# Designing a nanobody against a bacterial Hpt domain

The site on this target, a bacterial Hpt domain-containing protein, is a largely helical surface where leucines lie close beside glutamates and an aspartate. Hydrocarbon side chains favor burial, while carboxylates are costly to strip of water, and a binder has to accommodate both in a small area.

Target sequence: MDFSVPAQRLGLEIEEYIDLIELFLETSETDISGMEKAAVVSDYAALAERSHSLKGSSGNLGLNEIYEKAKQIEANARNNSLEGLDNLLLHIKQQVVAITDSVKAQA

Starting nanobody: QVKLQESGGGLVQPGESLTLSCAVSVRGFEDYQMGWYRQAPGKQREMVASIYKESPMKYLDSVKGRFTVSRDNTKNTVKLQMNSLKPEDTAIYYCNALRVDADGIGKYWGQGTQVTVSS

Predicted complex (target, then binder):
């Protein structure tokens, strides 16, 4: 994954962008865990809250695939629906792993 | 507005210890990643340690086992305990606060505090 393009679009040096990505990886684990817990008990408000957080942080970092999946989860949660949640979360987790591997390869 | 003020720097002998402190004036301090960076004369700034929530995230390899980062979210402070100091640790040390969430991106720096380890 090439971090230089999104860093440039945000007006950040690549090292600054990578610092933000590392923070995002930490916060995304919390958001994903929170979404999973909310889904078990059908807590749609908590699901919407956690997906909104992930949507916002990923969107602000230009992580478009995570952003779009989180946006869909949020929209479904606001309609009291868990439709597609397992697949959407799987794709988000796969992207988080890919980003994690990219950060490690640049260390 | 976010304000960071470092303190605790000084002149010490090799093998001695110092504790750096950073007072952070911000709402929602607990949501920021806090970090310490340093810059020696003629060198690029480098990250020394970072901490998010109650967990250290990173340490520079050359300081692992000697430096410990911690935070007190009730006092809005971050500390860097520096043990077994070496002349190579001589630098200006900067406190840094980082946030990314639905509201946006924030990155803030203090003015720095000088640490000098005599040779």
């Amino acid at each position: 994954m090439d971090f230089s393009v999104p860093a440039q679009r945000l007006g950040l040096e690549i090292e600054e962008y990578i610092d933000l990505i590392e923070l995002f990886l930490e916060t995304s684990e919390t958001d994903i865990s929170g979404m999973e817990k909310a889904a078990v008990v059908s807590d749609y408000a908590a699901l919407a809250e956690r997906s909104h957080s992930l949507k916002g942080s990923s969107g602000n970092l230009g992580l478009n695939e995570i952003y779009e999946k989180a946006k869909q989860i949020e929209a479904n949660a606001r309609n009291n629906s868990l439709e597609g949640l397992d697949n959407l979360l799987l794709h988000i987790k796969q992207q988080v792993v890919a980003i994690t591997d990219s950060v490690k390869a640049q260390a | 507005q976010v304000k960071l003020q470092e303190s605790g720097g000084g002149l010490v002998q090799p093998g001695e210890s110092l504790t750096l402190s950073c007072a952070v004036s911000v709402r929602g301090f607990e949501d920021y990643q806090m970090g310490w960076y340093r810059q020696a004369p003629g060198k690029q700034r480098e990250m020394v340690a970072s901490i998010y929530k109650e967990s250290p995230m990173k340490y520079l390899d050359s300081v692992k086992g000697r430096f410990t980062v911690s935070r007190d979210n009730t006092k809005n402070t971050v500390k860097l305990q520096m043990n077994s100091l070496k002349p190579e640790d001589t630098a200006i040390y900067y406190c840094n606060a980082l946030r990314v969430d639905a509201d946006g991106i924030g990155k803030y720096w203090g003015q720095g505090t000088q640490v000098t380890v005599s040779s």

All structures and binding outcomes here are computational predictions, not measured results. Residues are numbered sequentially along each chain, without an antibody numbering scheme.

In the starting design, CDR3 residues Leu98, Val100 and Ile105 gather around the target's Leu20, while the binder's Gln33 and Tyr52 meet target Leu23. Binder Tyr37 hydrogen-bonds to target Asp19, and binder Lys58 and Lys107 pair with target Glu22 and Glu16, respectively. Each step edits the current lead, the best design so far, and is compared with it.

## 1. Q33K

Q33K, in CDR1, makes the nanobody more likely to bind, by the model, and is carried forward. The glutamine rests against target Leu23. Lysine keeps that contact, adds salt bridges to target Asp19 and Glu22, and hydrogen-bonds to the backbone of that aspartate. Its hydrocarbon stem and charged tip plausibly suit a leucine flanked by acids. In the binder's framework, Arg45 also gains a salt bridge to target Glu15, and Trp109 a hydrogen bond to target Glu16.

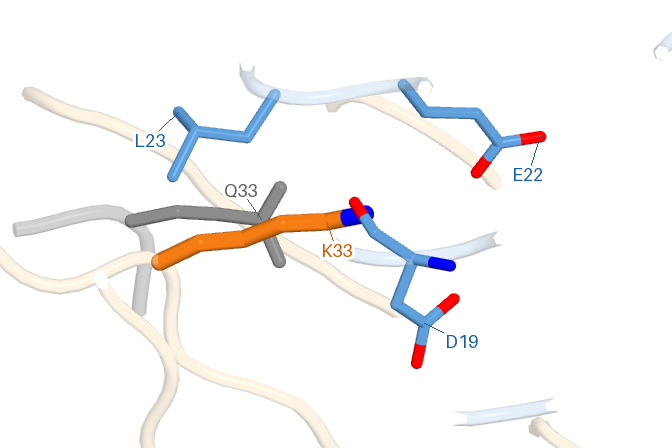
Q33K beside target Asp19, Glu22 and Leu23, with the old side chain gray, the new one orange and the target's residues blue. Only one of the repeated predictions is pictured each time, with dashes for its possible hydrogen bonds; only those that persist from model to model count as bonds in the text.

## 2. D101S and K107I

With D101S and K107I in CDR3, the model rates binding as more likely, and both edits join the current lead. Binder position 101 hydrogen-bonds to target Asn60 through backbone before and after. Ile107 gives up the lysine's salt bridge to target Glu16, but still lies against that residue and Leu12, and now reaches Leu20. Better cover for the leucines may explain the gain, as may removing an aspartate near an acidic surface.

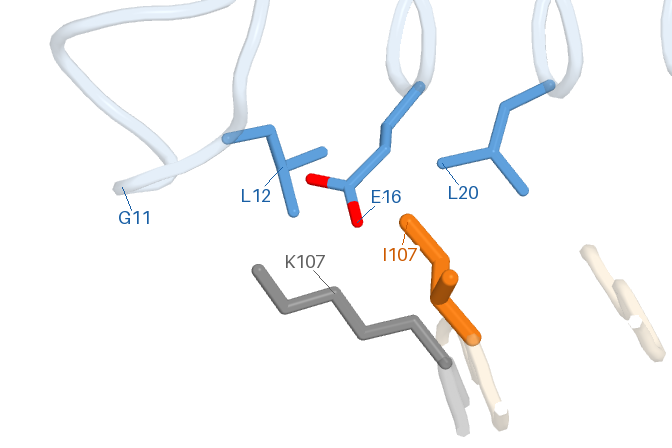
K107I with target Gly11, Leu12, Glu16 and Leu20.

## 3. K33Y and I107H

K33Y with I107H leaves the design far less likely to bind in the model, so the current lead stands. Tyr33 touches target Asp19 and Leu23 but lacks the lysine's salt bridge to Glu22 and its backbone hydrogen bond. His107 gains a hydrogen bond to target Glu16 while letting go of Leu20. Lost charge pairing, lost nonpolar contact or both could be responsible.

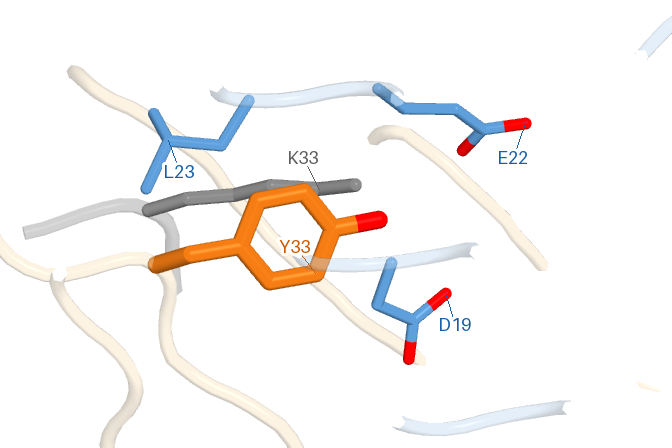
K33Y facing target Asp19, Glu22 and Leu23.

## 4. G106L and I107R

The CDR3 edits G106L and I107R sharply lower the predicted likelihood of binding and are dropped. Gly106 only grazes target Leu20, and leucine there finds no lasting partner. Arg107 forms a salt bridge with target Glu16 but abandons Leu12 and Leu20. The salt bridges from binder Lys33 to target Glu22 and from binder Arg45 to target Glu15 also disappear. Replacing a flexible glycine with a bulky residue may additionally strain the loop.

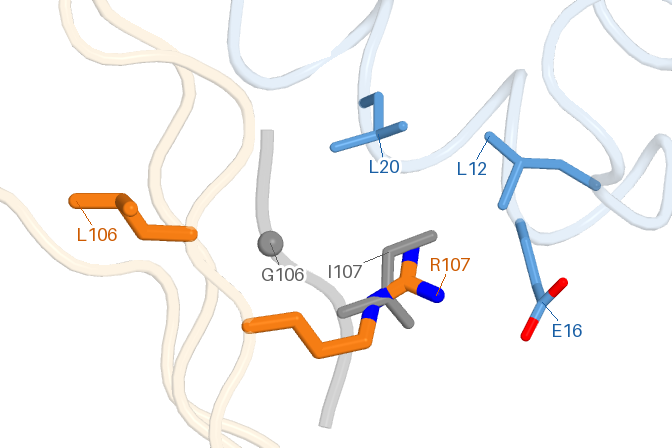
I107R and G106L near target Leu12, Glu16 and Leu20.

## 5. Y52L, A102L and I105D

After Y52L, A102L and I105D, binding is far less likely by the model, and none is kept. The variant cannot be placed reliably on the target, so its contacts are unknown. In the current lead, Tyr52 in CDR2 spans target Leu23, Glu26 and Thr27, Ala102 skims the surface around target Gly56, and Ile105 covers target Leu20 and Asn60. A carboxylate beside that leucine is a plausible liability, though either of the other edits could also contribute.

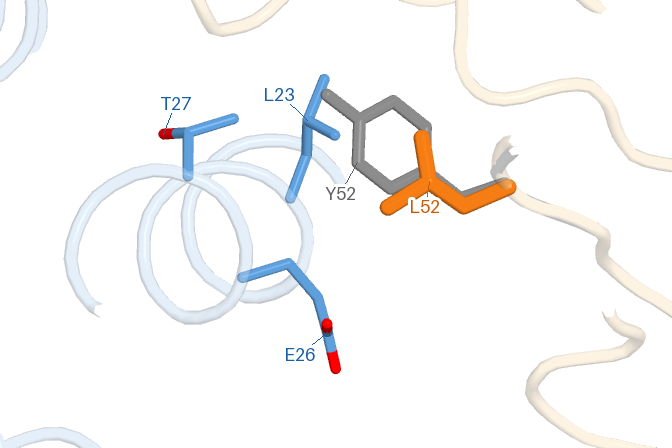
Y52L laid onto the earlier design's pose, with target Leu23, Glu26 and Thr27.

## 6. K33R, Y52F and I107Q

The model finds the combination of K33R, Y52F and I107Q less likely to bind, and the current lead is unchanged. Phe52 meets the same target residues as tyrosine. Arg33 stays on target Leu23 but reproduces none of the lysine's polar bonds, despite its equal charge. Gln107 withdraws from the target leucines and only brushes Glu16. The contacts point toward binder positions 33 and 107, without separating their effects.

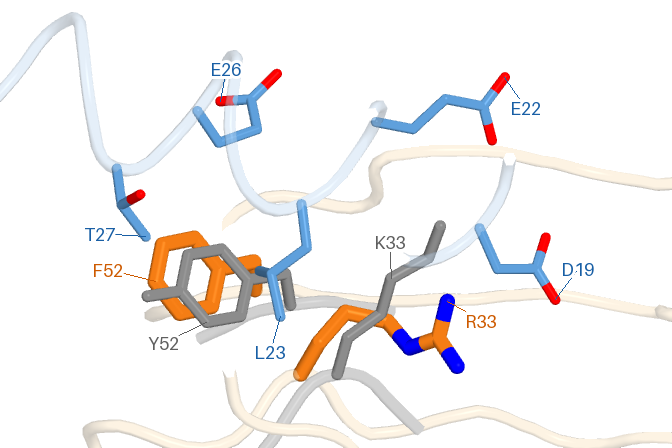
Y52F and K33R with target Asp19, Glu22, Leu23, Glu26 and Thr27.

## 7. V100L, A102T and I107S

V100L, A102T and I107S leave the modelled chance of binding about the same and are not adopted. Leu100 keeps the valine's contacts and adds target Phe24, while Thr102 settles against target Ser53 and Gly56. Ser107 exchanges the isoleucine's packing for a hydrogen bond to target Glu16. Gains in one part of CDR3 may offset a loss in another, or each edit may matter little.

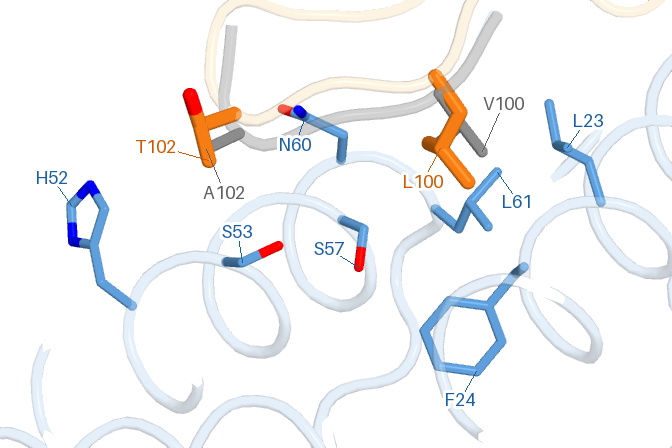
V100L and A102T among target Leu23, Phe24, His52, Ser53, Ser57, Asn60 and Leu61.

## 8. M57F, L98I and G106A

M57F, L98I and G106A give a design that the model considers more likely to bind, and it becomes the current lead. In CDR2, Phe57 covers target Glu22 as well as the methionine's partner, Glu26. Ile98 retains target Asp19 and Leu20 and extends to Leu23. Ala106 makes no persistent contact, so any effect it has is probably on loop shape. Binder Lys33 loses its salt bridge to target Glu22 and its backbone hydrogen bond. Broader packing may outweigh those losses, but no single edit can take the credit.

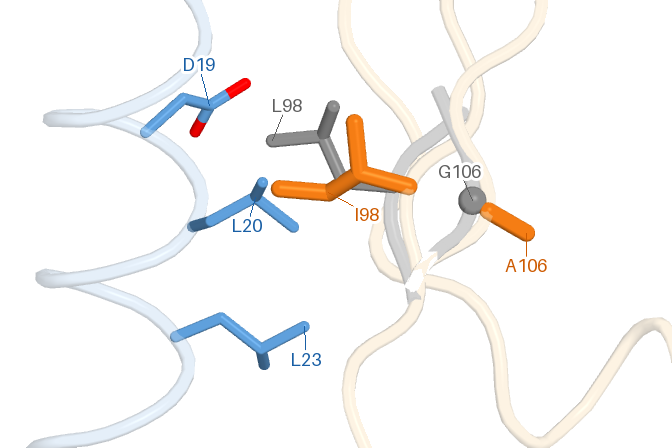
L98I and G106A with target Asp19, Leu20 and Leu23.

## 9. K58N and I107V

With K58N and I107V, predicted binding is about as likely as before, and the current lead stays. Asn58 loses the lysine's salt bridge to target Glu22. The shorter Val107 holds target Glu16 and Leu20 but no longer reaches Leu12. This suggests that the salt bridge is dispensable and that a smaller branched side chain can serve at binder position 107.

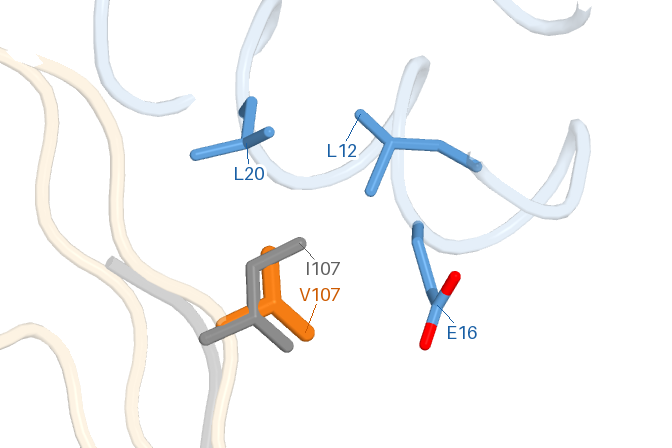
I107V beside target Leu12, Glu16 and Leu20.

## 10. G104Y

On its own, G104Y in CDR3 makes binding less likely in the model and is set aside. Glycine and tyrosine alike make only glancing contact with target Asn60, so the ring adds no useful surface, and neighboring binder Ile105 loses its contact with that asparagine. Glycine can adopt backbone angles that other residues resist, and the loop may depend on that freedom here.

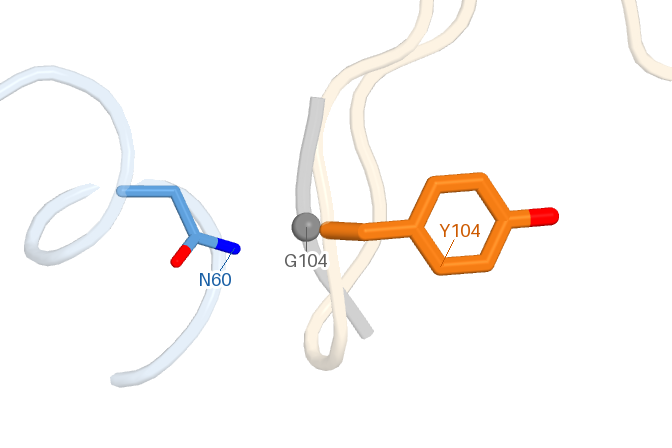
G104Y near target Asn60.

## 11. F57Y and I105F

The computed likelihood of binding with F57Y and I105F is far lower, and neither edit is retained. Tyr57 preserves the ring's packing and adds a hydrogen bond to the backbone of target Glu22. Phe105 stays on target Leu20 but trades Asn60 and Leu61 for Leu10 and Leu12, while binder Val100 loses target Leu20. That rearrangement makes I105F the likelier cause, although it is not tested alone.

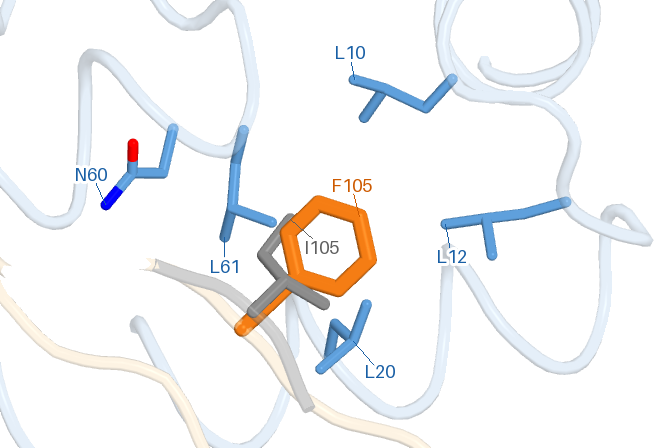
I105F among target Leu10, Leu12, Leu20, Asn60 and Leu61.

## 12. I98W

I98W makes the nanobody far less likely to bind, according to the model, so isoleucine stays. Tryptophan keeps target Leu20 but meets Glu16 in place of Asp19 and Leu23. The disturbance spreads: binder Val100 loses target Leu23, binder Ile107 loses target Glu16, and binder Arg45 loses its salt bridge. The indole appears too large for this central position.

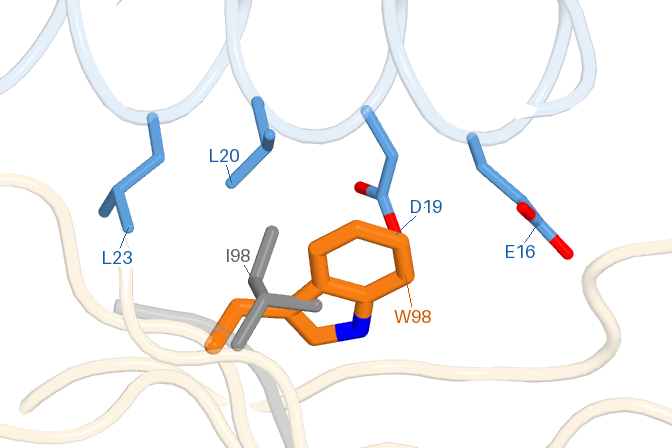
I98W with target Glu16, Asp19, Leu20 and Leu23.

## 13. N96T and G104V

Together, the CDR3 edits N96T and G104V make modelled binding much less likely and are discarded. Asn96 lightly touches target Asp19, and threonine loses even that. Val104, like glycine, only skims target Asn60. Elsewhere, binder Tyr52 loses target Thr27 and binder Ile98 loses target Leu23. The edited residues' own contacts do not explain so large a drop, but β-branched side chains may distort the loop.

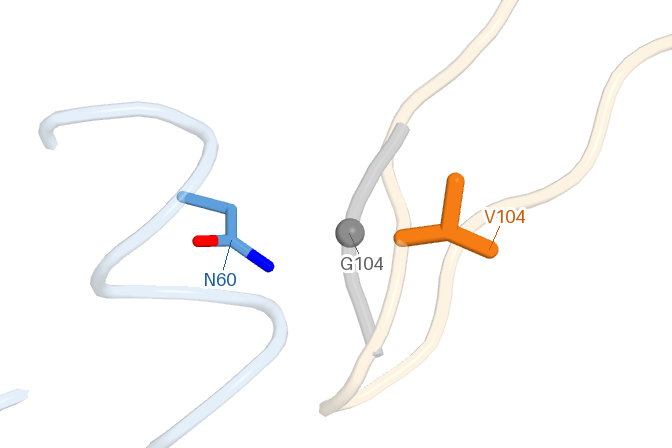
G104V near target Asn60.

## 14. N96I and G104Y

A design carrying N96I and G104Y is less likely to bind, by the model, and does not replace the current lead. Both positions remain at the fringe of the interface, near target Asp19 and Asn60, respectively. Binder Ile105 again loses target Asn60, and binder Ile98 loses target Leu23. Since G104Y alone is unfavorable in step 10, N96I evidently fails to rescue it, but its own effect is unclear.

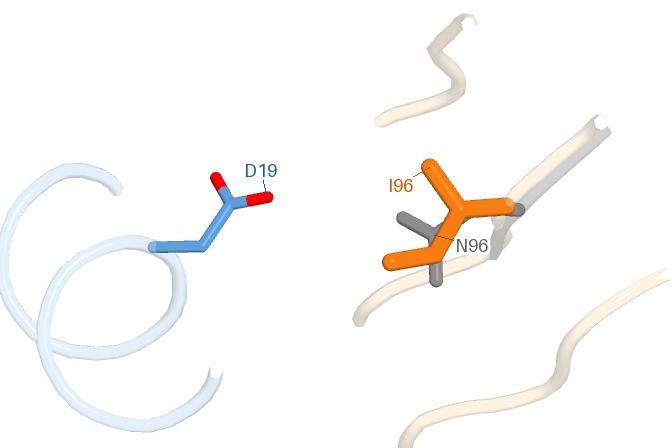
N96I near target Asp19.

## 15. I98H

For I98H, the model predicts a lower chance of binding, and the edit is not kept. Histidine retains the isoleucine's contacts with target Asp19, Leu20 and Leu23 and adds a hydrogen bond to the Asp19 backbone. However, binder Lys33 loses its salt bridge to target Asp19 and pairs with Glu22. The new hydrogen bond may not repay the cost of burying a polar ring against leucines.

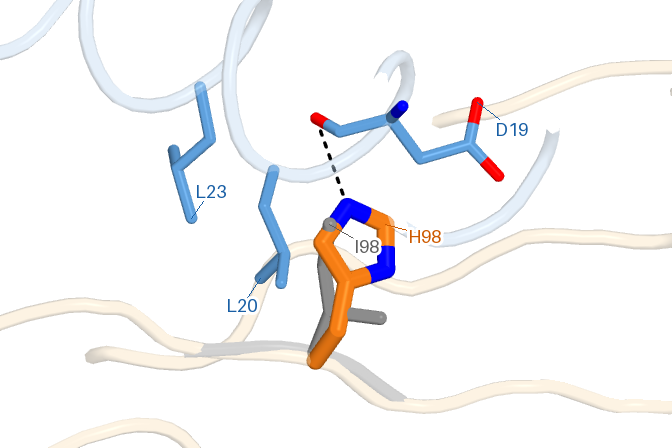
I98H against target Asp19, Leu20 and Leu23.

## 16. F57P, V100T and I107V

F57P, V100T and I107V reduce the predicted likelihood of binding, leaving the current lead in place. Pro57 gives up the phenylalanine's contacts. Thr100 keeps target Leu23 and Phe24 but loses Leu20, Ser57 and Leu61, and Val107 again falls short of target Leu12. Binder Lys33 and Lys58 also lose salt bridges. Because I107V is tolerated in step 9, suspicion falls on the proline and the polar threonine.

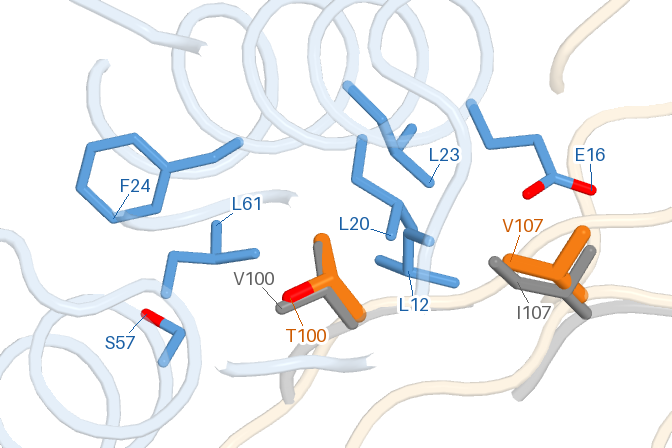
V100T and I107V with target Leu12, Glu16, Leu20, Leu23, Phe24, Ser57 and Leu61.

## 17. K58Y

K58Y makes essentially no difference to the modelled chance of binding, and lysine is retained. Tyrosine forfeits the salt bridge to target Glu22 and finds no stable contact in its place. As in step 9, this ion pair seems to contribute little, perhaps because water competes well for both charges.

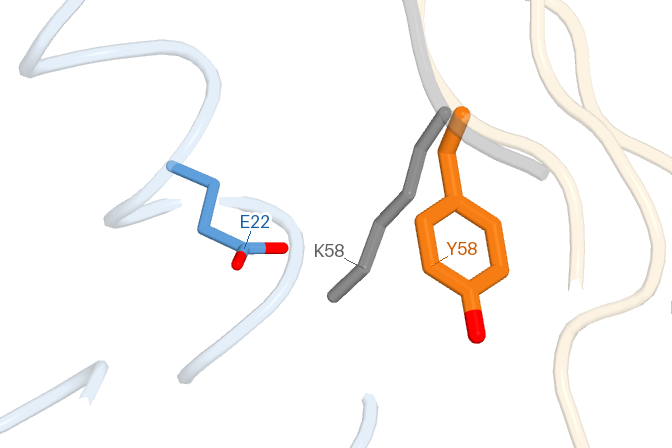
K58Y near target Glu22.

## The final design and what the target favors

The best design overall is the one from step 8, carrying Q33K, M57F, L98I, D101S, G106A and K107I. By the model it is far more likely to bind than the starting nanobody, and its interface is predicted with confidence.

Final sequence: QVKLQESGGGLVQPGESLTLSCAVSVRGFEDYKMGWYRQAPGKQREMVASIYKESPFKYLDSVKGRFTVSRDNTKNTVKLQMNSLKPEDTAIYYCNAIRVSADGIAIYWGQGTQVTVSS

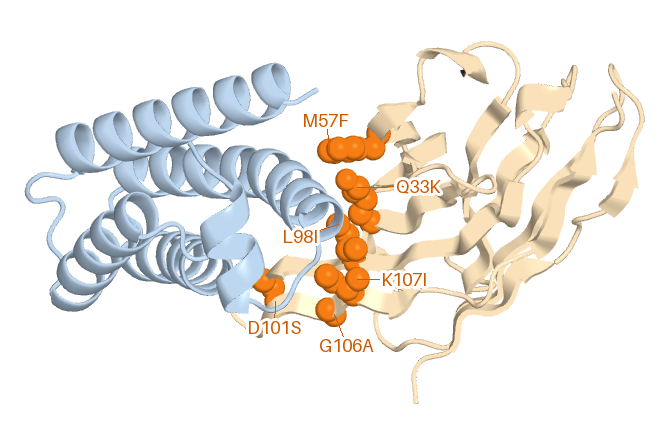
The final complex, with the target pale blue, the binder pale orange and side chains that differ from the start as orange spheres.

The predictions favor medium-sized aliphatic side chains in CDR3. Binder Ile98, Val100, Ile105 and Ile107 all meet target Leu20, and between them cover target Leu12, Leu23, Phe24 and Leu61. The evidence is cleanest at binder position 98, where both tryptophan and histidine fare worse than isoleucine. Leucine at 100 and valine or serine at 107 are tolerated in particular combinations. In CDR2, the favored design lays the aromatic rings of Tyr52 and Phe57 along the target helix from Glu22 to Thr27.

Around this core, the predictions favor lysine at binder position 33, beside target Asp19 and Leu23. Framework Tyr37, Arg45 and Trp109 supply polar partners for target Asp19, Glu15 and Glu16, and binder Ser101 makes a backbone hydrogen bond with target Asn60, though none of these is tested alone. The salt bridge from binder Lys58 appears optional.

The predictions argue against bulky or polar rings at binder position 98 and against replacing Gly104 with a large residue. Less certainly, because the edits come in groups, they disfavor aspartate or phenylalanine at 105, threonine at 100, proline at 57 and larger polar side chains at 107. On this surface, a new hydrogen bond or salt bridge is not expected to help if it costs cover of the target's leucines.